The target is a GCN5-related N-acetyltransferase domain-containing protein from Pseudovibrio.

Target sequence: MPVLQISPYTAEEHNELAALYADVASRTFAYDHTRFIHADQFQSLIEDEDVWVLRCEGEIVGFIGYYTPEHFLHSLYIRYTHHKRGFGRQALQFLLEHYGCAHELKVDRINQSALKFYEAMGYADVTAEADAHQTWLRLRSPAKIALKAAAAIAVGD

Starting minibinder: SSDLRPGETEAERRAWKARRRDFYRRFIEAIRDPEVKAELERLRDEAVALLQQPGRDDEADVVFFEMYDLAEDHMP

Predicted structure:
């Protein structure tokens, strides 16, 4: 299993991440005909957030946007060519280890792929009753996402 | 008790285990390939057995992640 390298965002990566955002988000949210997705939105998307760059073998494959005042996972985008390689799981494990606490996020009810992913990672639906009519669910992470050692990730020894 | 997370109650731990079990039951029901379904059933039984043993919830989760990876590869 390939190992994800995670590092803080710097301005040098801006243009590449903006393009990655536009590509991934436009495909992820294609079901939402009212949503306009463009690379120019990246700067405002990440404003006042911790931003983490995800790399595999030197190639940028995604990013995280994390809002620390509320421990809210605002963005987790992984290039579609790199899906199904455990990178989403590795990103979530990093966040739990780095920040040391549970976090929350929102996922549109129609986005079944994301809902299945977070449920598989042990997230729980914490949507308030007052929001039962909303188009989204609010999910809360477990306190940790367990790994059976680095060996289970690396080579299966 | 040996698997409780910081600040977690025993009731919360039991609910978490029930949600995990229910989720993977639904995944297996969705799979049409009988060889894949049988393998998922074997992995689920392994994970459930681990969940019943004190201190082995992390090992159970690794097996559940393997189930998720297998199921995702065989769902259109």
């Amino acid at each position: 299993m390939p190992v994800l390298q995670i590092s803080p965002y710097t301005a040098e990566e801006h243009n590449e991440l903006a393009a990655l955002y536009a590509d991934v988000a436009s495909r992820t949210f294609a079901y939402d005909h009212t949503r306009f997705i463009h690379a120019d939105q990246f700067q405002s998307l990440i404003e006042d957030e911790d931003v983490w760059v995800l790399r595999c073998e030197g190639e940028i494959v995604g990013f995280i946007g994390y809002y620390t005042p509320e421990h809210f996972l605002h963005s987790l985008y992984i290039r579609y060519t790199h899906h199904k390689r455990g990178f989403g799981r590795q990103a979530l494990q990093f966040l739990l280890e780095h920040y040391g606490c549970a976090h929350e996020l929102k996922v549109d009810r129609i986005n079944q792929s994301a809902l299945k992913f977070y449920e598989a990672m042990g997230y729980a639906d914490v949507t308030a009753e007052a929001d039962a009519h909303q188009t989204w669910l609010r999910l809360r992470s477990p306190a940790k996402i367990a790994l059976k050692a680095a060996a289970a990730i690396a080579v299966g020894d | 008790s040996s698997d409780l997370r910081p600040g977690e109650t025993e009731a919360e731990r039991r609910a978490w285990k029930a949600r995990r079990r229910d989720f993977y039951r639904r995944f297996i029901e969705a799979i049409r390939d009988p060889e894949v379904k049988a393998e998922l059933e074997r992995l689920r039984d392994e994970a459930v057995a681990l969940l019943q043993q004190p201190g082995r919830d992390d090992e159970a989760d690794v097996v559940f992640f393997e189930m998720y990876d297998l199921a995702e590869d065989h769902m259109p």

All effects on binding described here, like the structures behind them, come from a prediction model and not from experiment.

The change D69S, in the binder's third helix, is predicted to make binding worse. It trades a negative charge for a small hydroxyl group. Neither the starting design nor this variant is placed reliably on the target, so contacts cannot explain the difference.

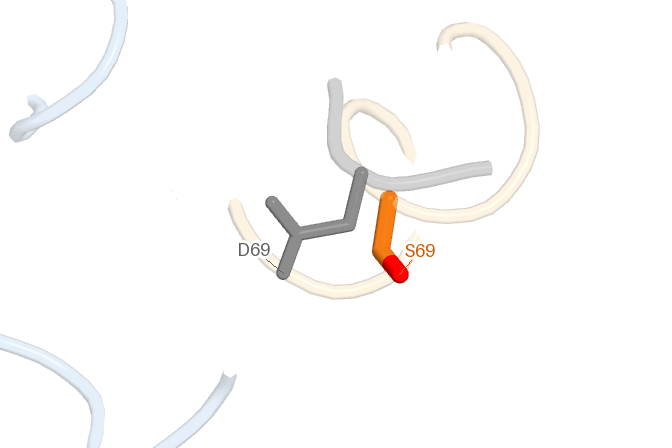
D69S with the old binder laid onto the new pose, the old side chain gray and the new one orange; target residues, blue in close-ups, are here too distant to be drawn. Only one of the repeated predictions is pictured each time, with dashes for its possible hydrogen bonds; the description keeps to bonds found in a majority of the models.

E72V, further along the same helix, is inferior by the score to its parent, the starting design. The binding mode remains uncertain. Valine branches close to the backbone and suits a helix less well than glutamate, which may contribute.

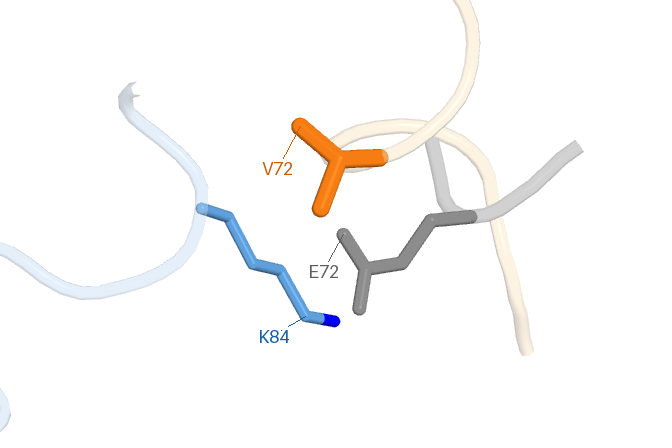
E72V shown with target Lys84.

E72F puts an aromatic ring at the same position and is also disfavored by the calculation. Again there is no dependable pose. Since two quite different hydrophobic residues both fall short, the charge or polarity of the binder's Glu72 may be useful.

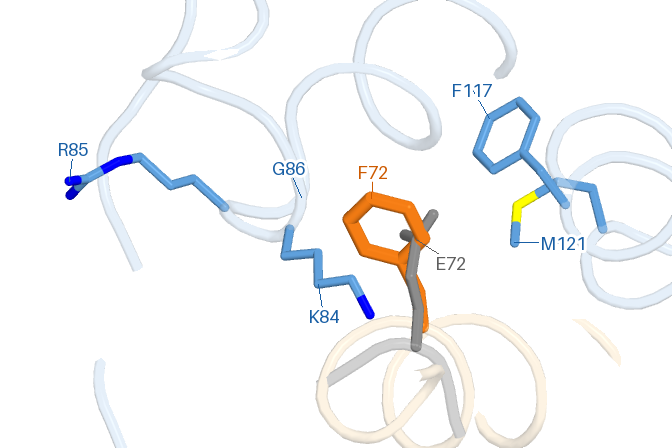
E72F with target Lys84, Arg85, Gly86, Phe117 and Met121, the old binder laid onto the new pose.

With F23E, in the first helix, the binder is predicted to bind worse. A carboxylate replaces a nonpolar ring, possibly removing a surface useful for packing, though neither complex is defined well enough to show this.

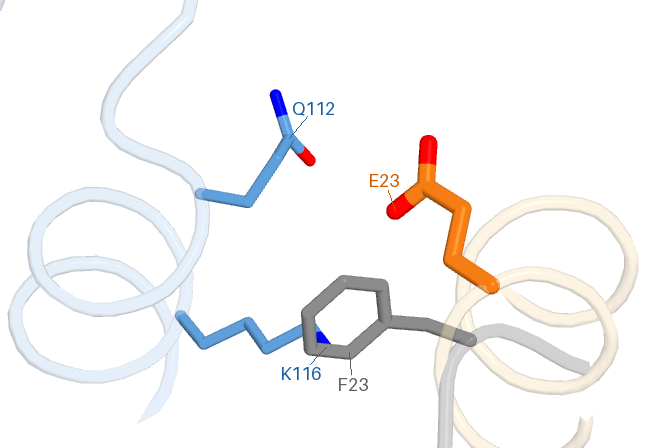
F23E with target Gln112 and Lys116, the old binder superposed on the new pose.

Y24S, at the neighboring position, makes the design less likely to bind, by the model. Serine keeps a hydroxyl but gives up the ring and reach of tyrosine. With the placement unresolved before and after, no particular contact can be blamed.

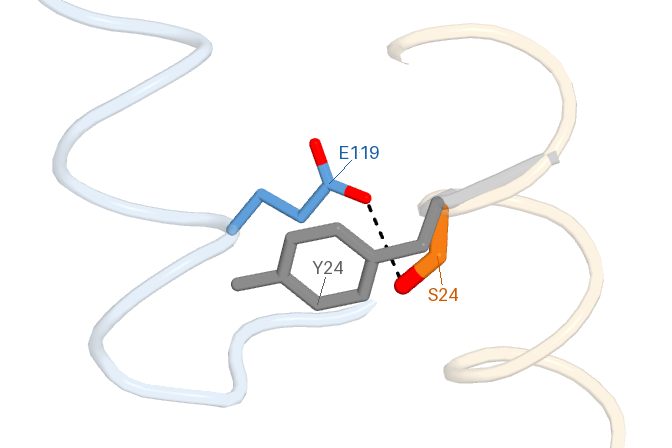
Y24S with target Glu119, the old binder laid onto the new pose.

F23W is predicted to be tolerated, leaving the variant about level with the parent. Whereas the binder's Phe23 has no assignable contacts in the parent, Trp23 rests against Glu119 and Ala120 on a target helix. Taken with F23E, this suggests that the position suits an aromatic ring better than an acid. The change is not carried forward.

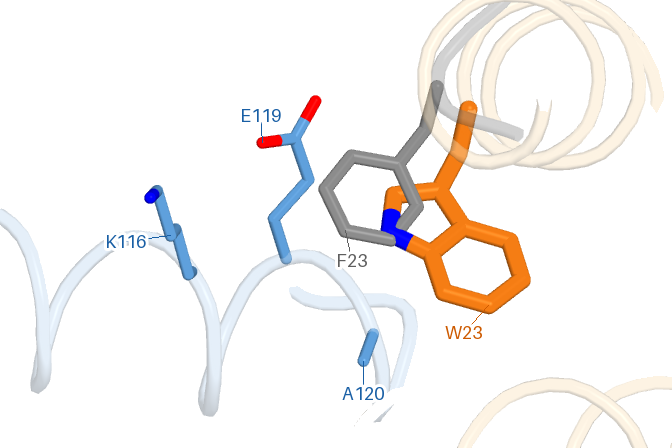
F23W with target Lys116, Glu119 and Ala120.

The F65Y variant, altered in the third helix, is inferior by the score. It adds only a hydroxyl to the ring. Such a group can be costly if buried without a partner, but the uncertain poses leave that a conjecture.

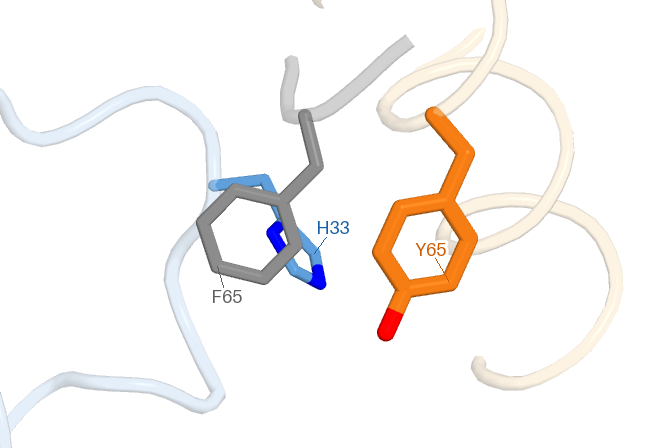
F65Y with target His33, the old binder superposed on the new pose.

Y24F and D58W together are predicted to be damaging. One removes a hydroxyl from the first helix, and the other replaces an acid in the third with a bulky ring. There are no trustworthy contacts to compare, and the two effects cannot be separated.

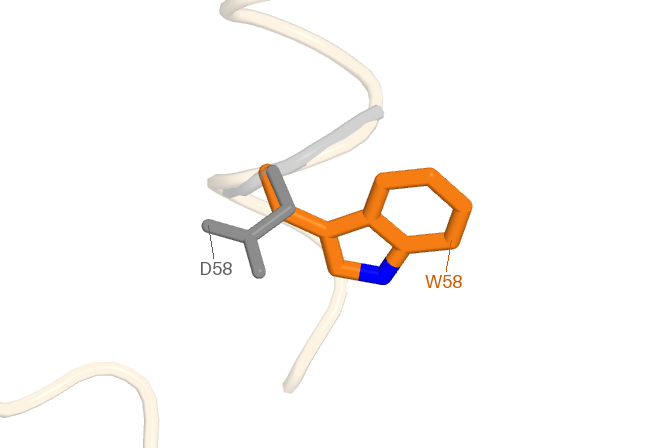
D58W with the old binder laid onto the new pose and no target residue near enough to draw.

Pairing R20N with Y68L is disfavored by the calculation. The first helix loses a long, positively charged side chain and the third loses an aromatic one. The model settles on no arrangement for the complex, and either change could be responsible.

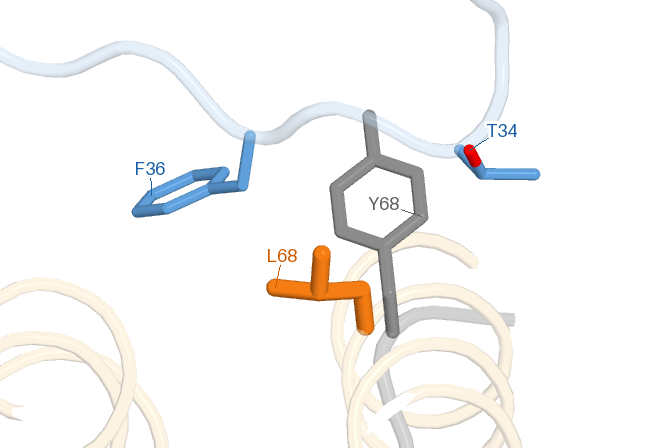
Y68L with target Thr34 and Phe36, the old binder laid onto the new pose.

A variant with Y68V alone is predicted to bind worse. Its contacts are likewise unknown. Both variants that replace the binder's Tyr68 with a smaller aliphatic residue lose ground, consistent with a role for the large ring, although only this one isolates the position.

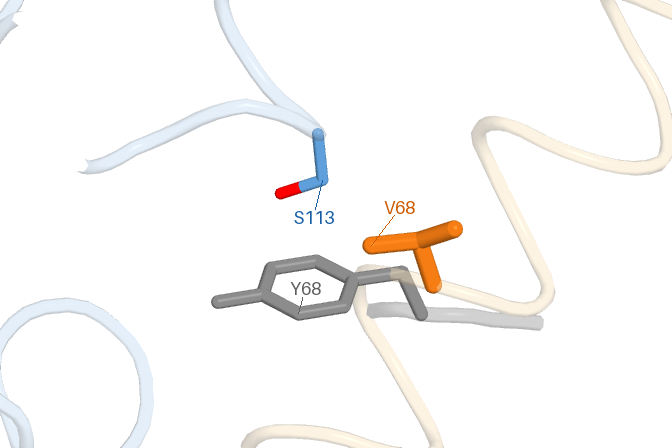
Y68V with target Ser113, the old binder superposed on the new pose.

F27A, in the first helix, is inferior by the score. Cutting a ring back to a methyl group could loosen the binder's own packing, but there is no reliable interface from which to read a cause. The starting design is still the parent.

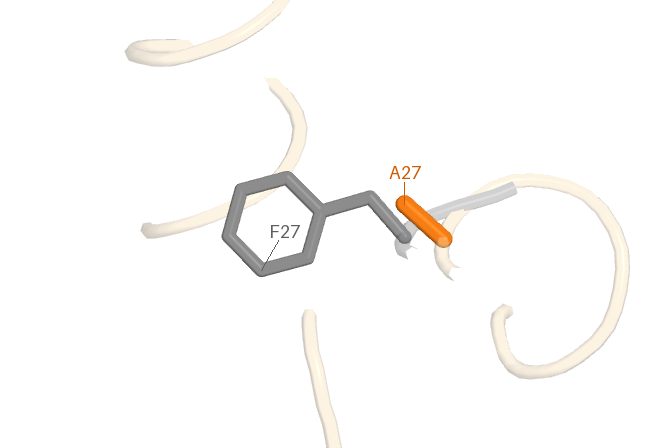
F27A with the old binder laid onto the new pose and no target residue within drawing distance.

With R5A, in the loop before the first helix, the design is predicted to bind far better. The parent has no settled position on the target, whereas the binder's Ala5 now lies against Ala143 and Lys144 in a target loop. A plausible reading is that arginine is too bulky here, or is repelled by the lysine, and that a small neutral residue lets the loops meet. This variant becomes the parent.

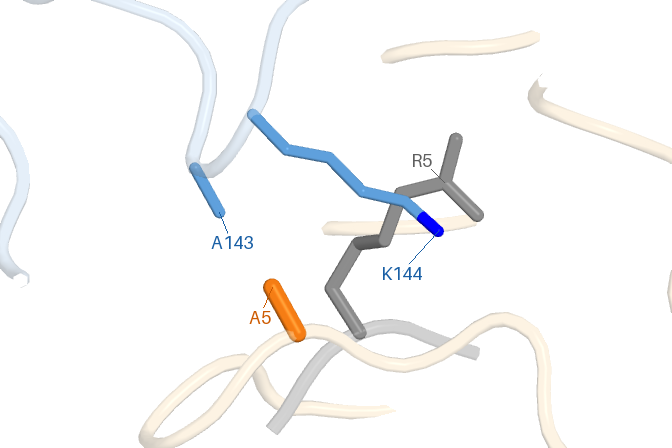
R5A with target Ala143 and Lys144.

Adding R20M, in the first helix, is strongly disfavored by the calculation. In the parent, the binder's Arg20 hydrogen-bonds to the backbone of target Ala120 and touches target Gly122, where a helix gives way to a loop. Exposed carbonyls at the end of a helix are natural partners for arginine. Methionine cannot donate that bond, and the variant no longer docks reliably, suggesting that this parent depends on the arginine as an anchor.

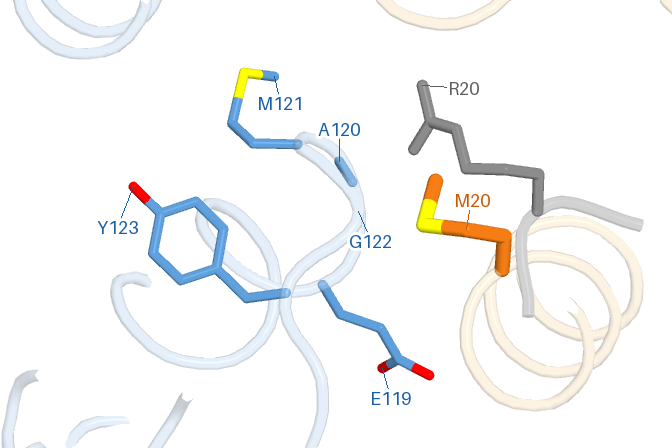
R20M with target Glu119, Ala120, Met121, Gly122 and Tyr123, the variant laid onto the parent's pose.

F27L and A30E, made together in the first helix, are predicted to be advantageous. The binder's Phe27 only grazes target Lys116, and its replacement Leu27 makes no consistent contact with the target. Binder Ala30 also lacks a steady partner, but Glu30 forms a salt bridge with that lysine. The new charge pair is the likelier explanation, though neither change is tested alone. Both join R5A in the parent.

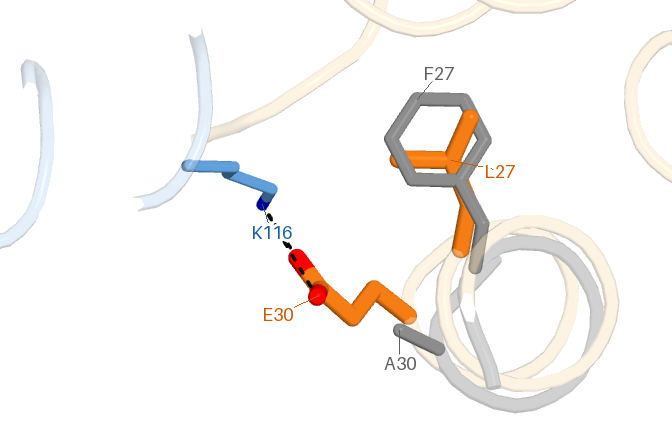
A30E and F27L with target Lys116.

D58F, in the third helix, leaves the design less likely to bind, by the model. The binder's Asp58 sits against target Lys144 and Ala146 and forms a salt bridge with the lysine. Phenylalanine touches both residues but cannot pair with the charge. The binder's loop also lets go: Asp3 loses its backbone hydrogen bond to target Lys144, and Ala5 parts from target Ala143 and Lys144. A new contact between binder Phe65 and target Ala146 does not compensate. The aspartate may hold the lysine where the loop can reach it, and it stays in the parent.

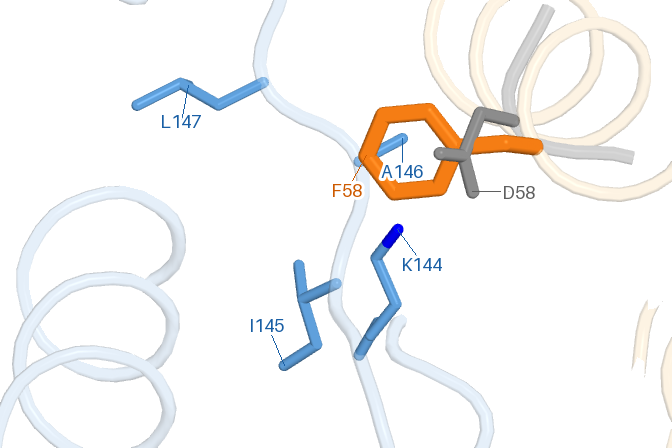
D58F with target Lys144, Ile145, Ala146 and Leu147.

R20M, now made on the parent carrying R5A, F27L and A30E, is superior by the score. The binder's Arg20 hydrogen-bonds to the backbone of target Glu119 and Ala120 and rests on Gly122, while Met20 only brushes these residues. The gains lie elsewhere. Binder Tyr24 packs against target Ala120, and binder Asp61 acquires a salt bridge with target Arg89 and a hydrogen bond to the backbone of target Ala146, although binder Phe65 loses touch with target Ile145.

The same change thus has opposite predicted effects in two parents. Perhaps, with Leu27 and Glu30 present, the binder no longer needs the arginine anchor and can settle into a better fit without it. R20M is carried forward.

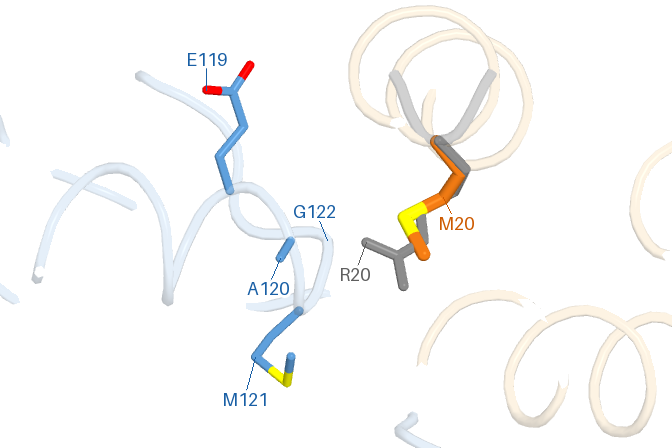
R20M with target Glu119, Ala120, Met121 and Gly122.

The variant combining D61Y and D69Y, both in the third helix, is predicted to bind far worse. The binder's Asp61 has a salt bridge and a backbone hydrogen bond with target Arg89, as well as a hydrogen bond to the backbone of target Ala146. Tyr61 gives these up, bonding instead to the backbone of target Met121 and lying against Met121, Ile145 and Ala146. Binder Asp69 scarcely reaches target Lys84, while Tyr69 contacts target Met1. Losing the polar network at position 61 is a likely cause, but D69S is also unfavorable in the starting design, so position 69 may share the blame. Neither change is kept.

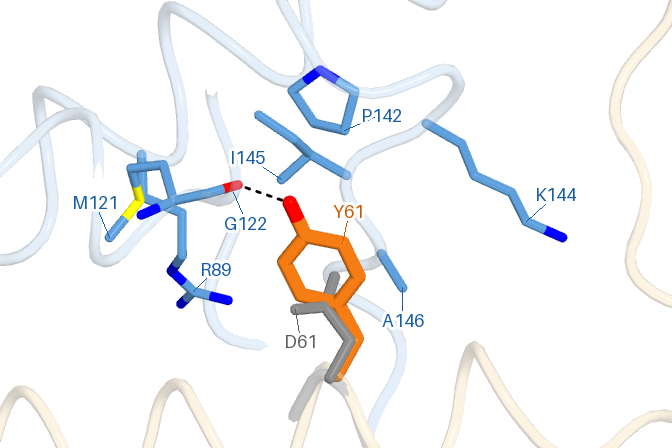
D61Y with target Arg89, Met121, Gly122, Pro142, Lys144, Ile145 and Ala146.

The best design overall carries R5A, R20M, F27L and A30E. It is predicted to bind far better than the start, and its interface is modelled with confidence.

Its sequence: SSDLAPGETEAERRAWKARMRDFYRRLIEEIRDPEVKAELERLRDEAVALLQQPGRDDEADVVFFEMYDLAEDHMP

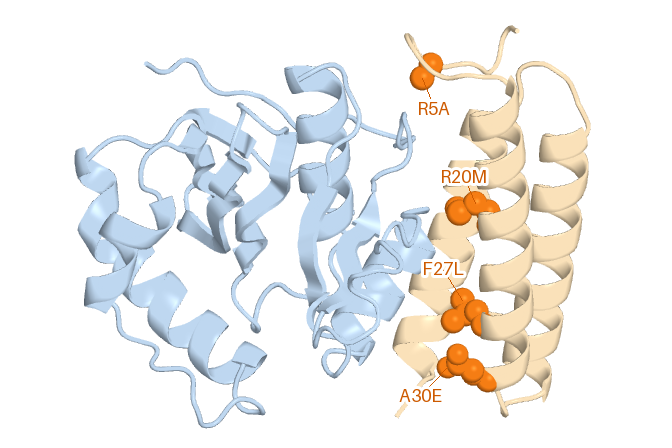
The whole final complex, with the target pale blue, the binder pale orange and the side chains that differ from the start as orange spheres.

The predictions favor a binder that meets this target's positive charges with acids. Binder Glu30, Asp58, Asp61 and Glu66 pair with target Lys116, Lys144, Arg89 and Lys148, respectively, while binder Arg26 answers the negative charge of target Glu119. Of these positions, only 58 is tested by a change on its own.

The modelled interface also covers the target helix from Lys116 to Met121 with aromatic rings. Binder Phe23 lies on target Lys116, Glu119 and Ala120; binder Tyr24 on target Ala120; binder Phe65 on target Arg89 and Met121; and binder Tyr68 on target Phe117, Ala120 and Met121. Tryptophan appears acceptable at position 23. At binder position 5, facing target Ala143 and Lys144, small neutral alanine is strongly preferred to arginine.

The calculations argue against shrinking the rings at binder positions 24 and 68, putting an acid at 23, adding a hydroxyl at 65, or exchanging the third helix's acids for hydrophobic or aromatic residues. Position 20 depends on its surroundings: methionine is favored with Leu27 and Glu30 in place, and arginine without them.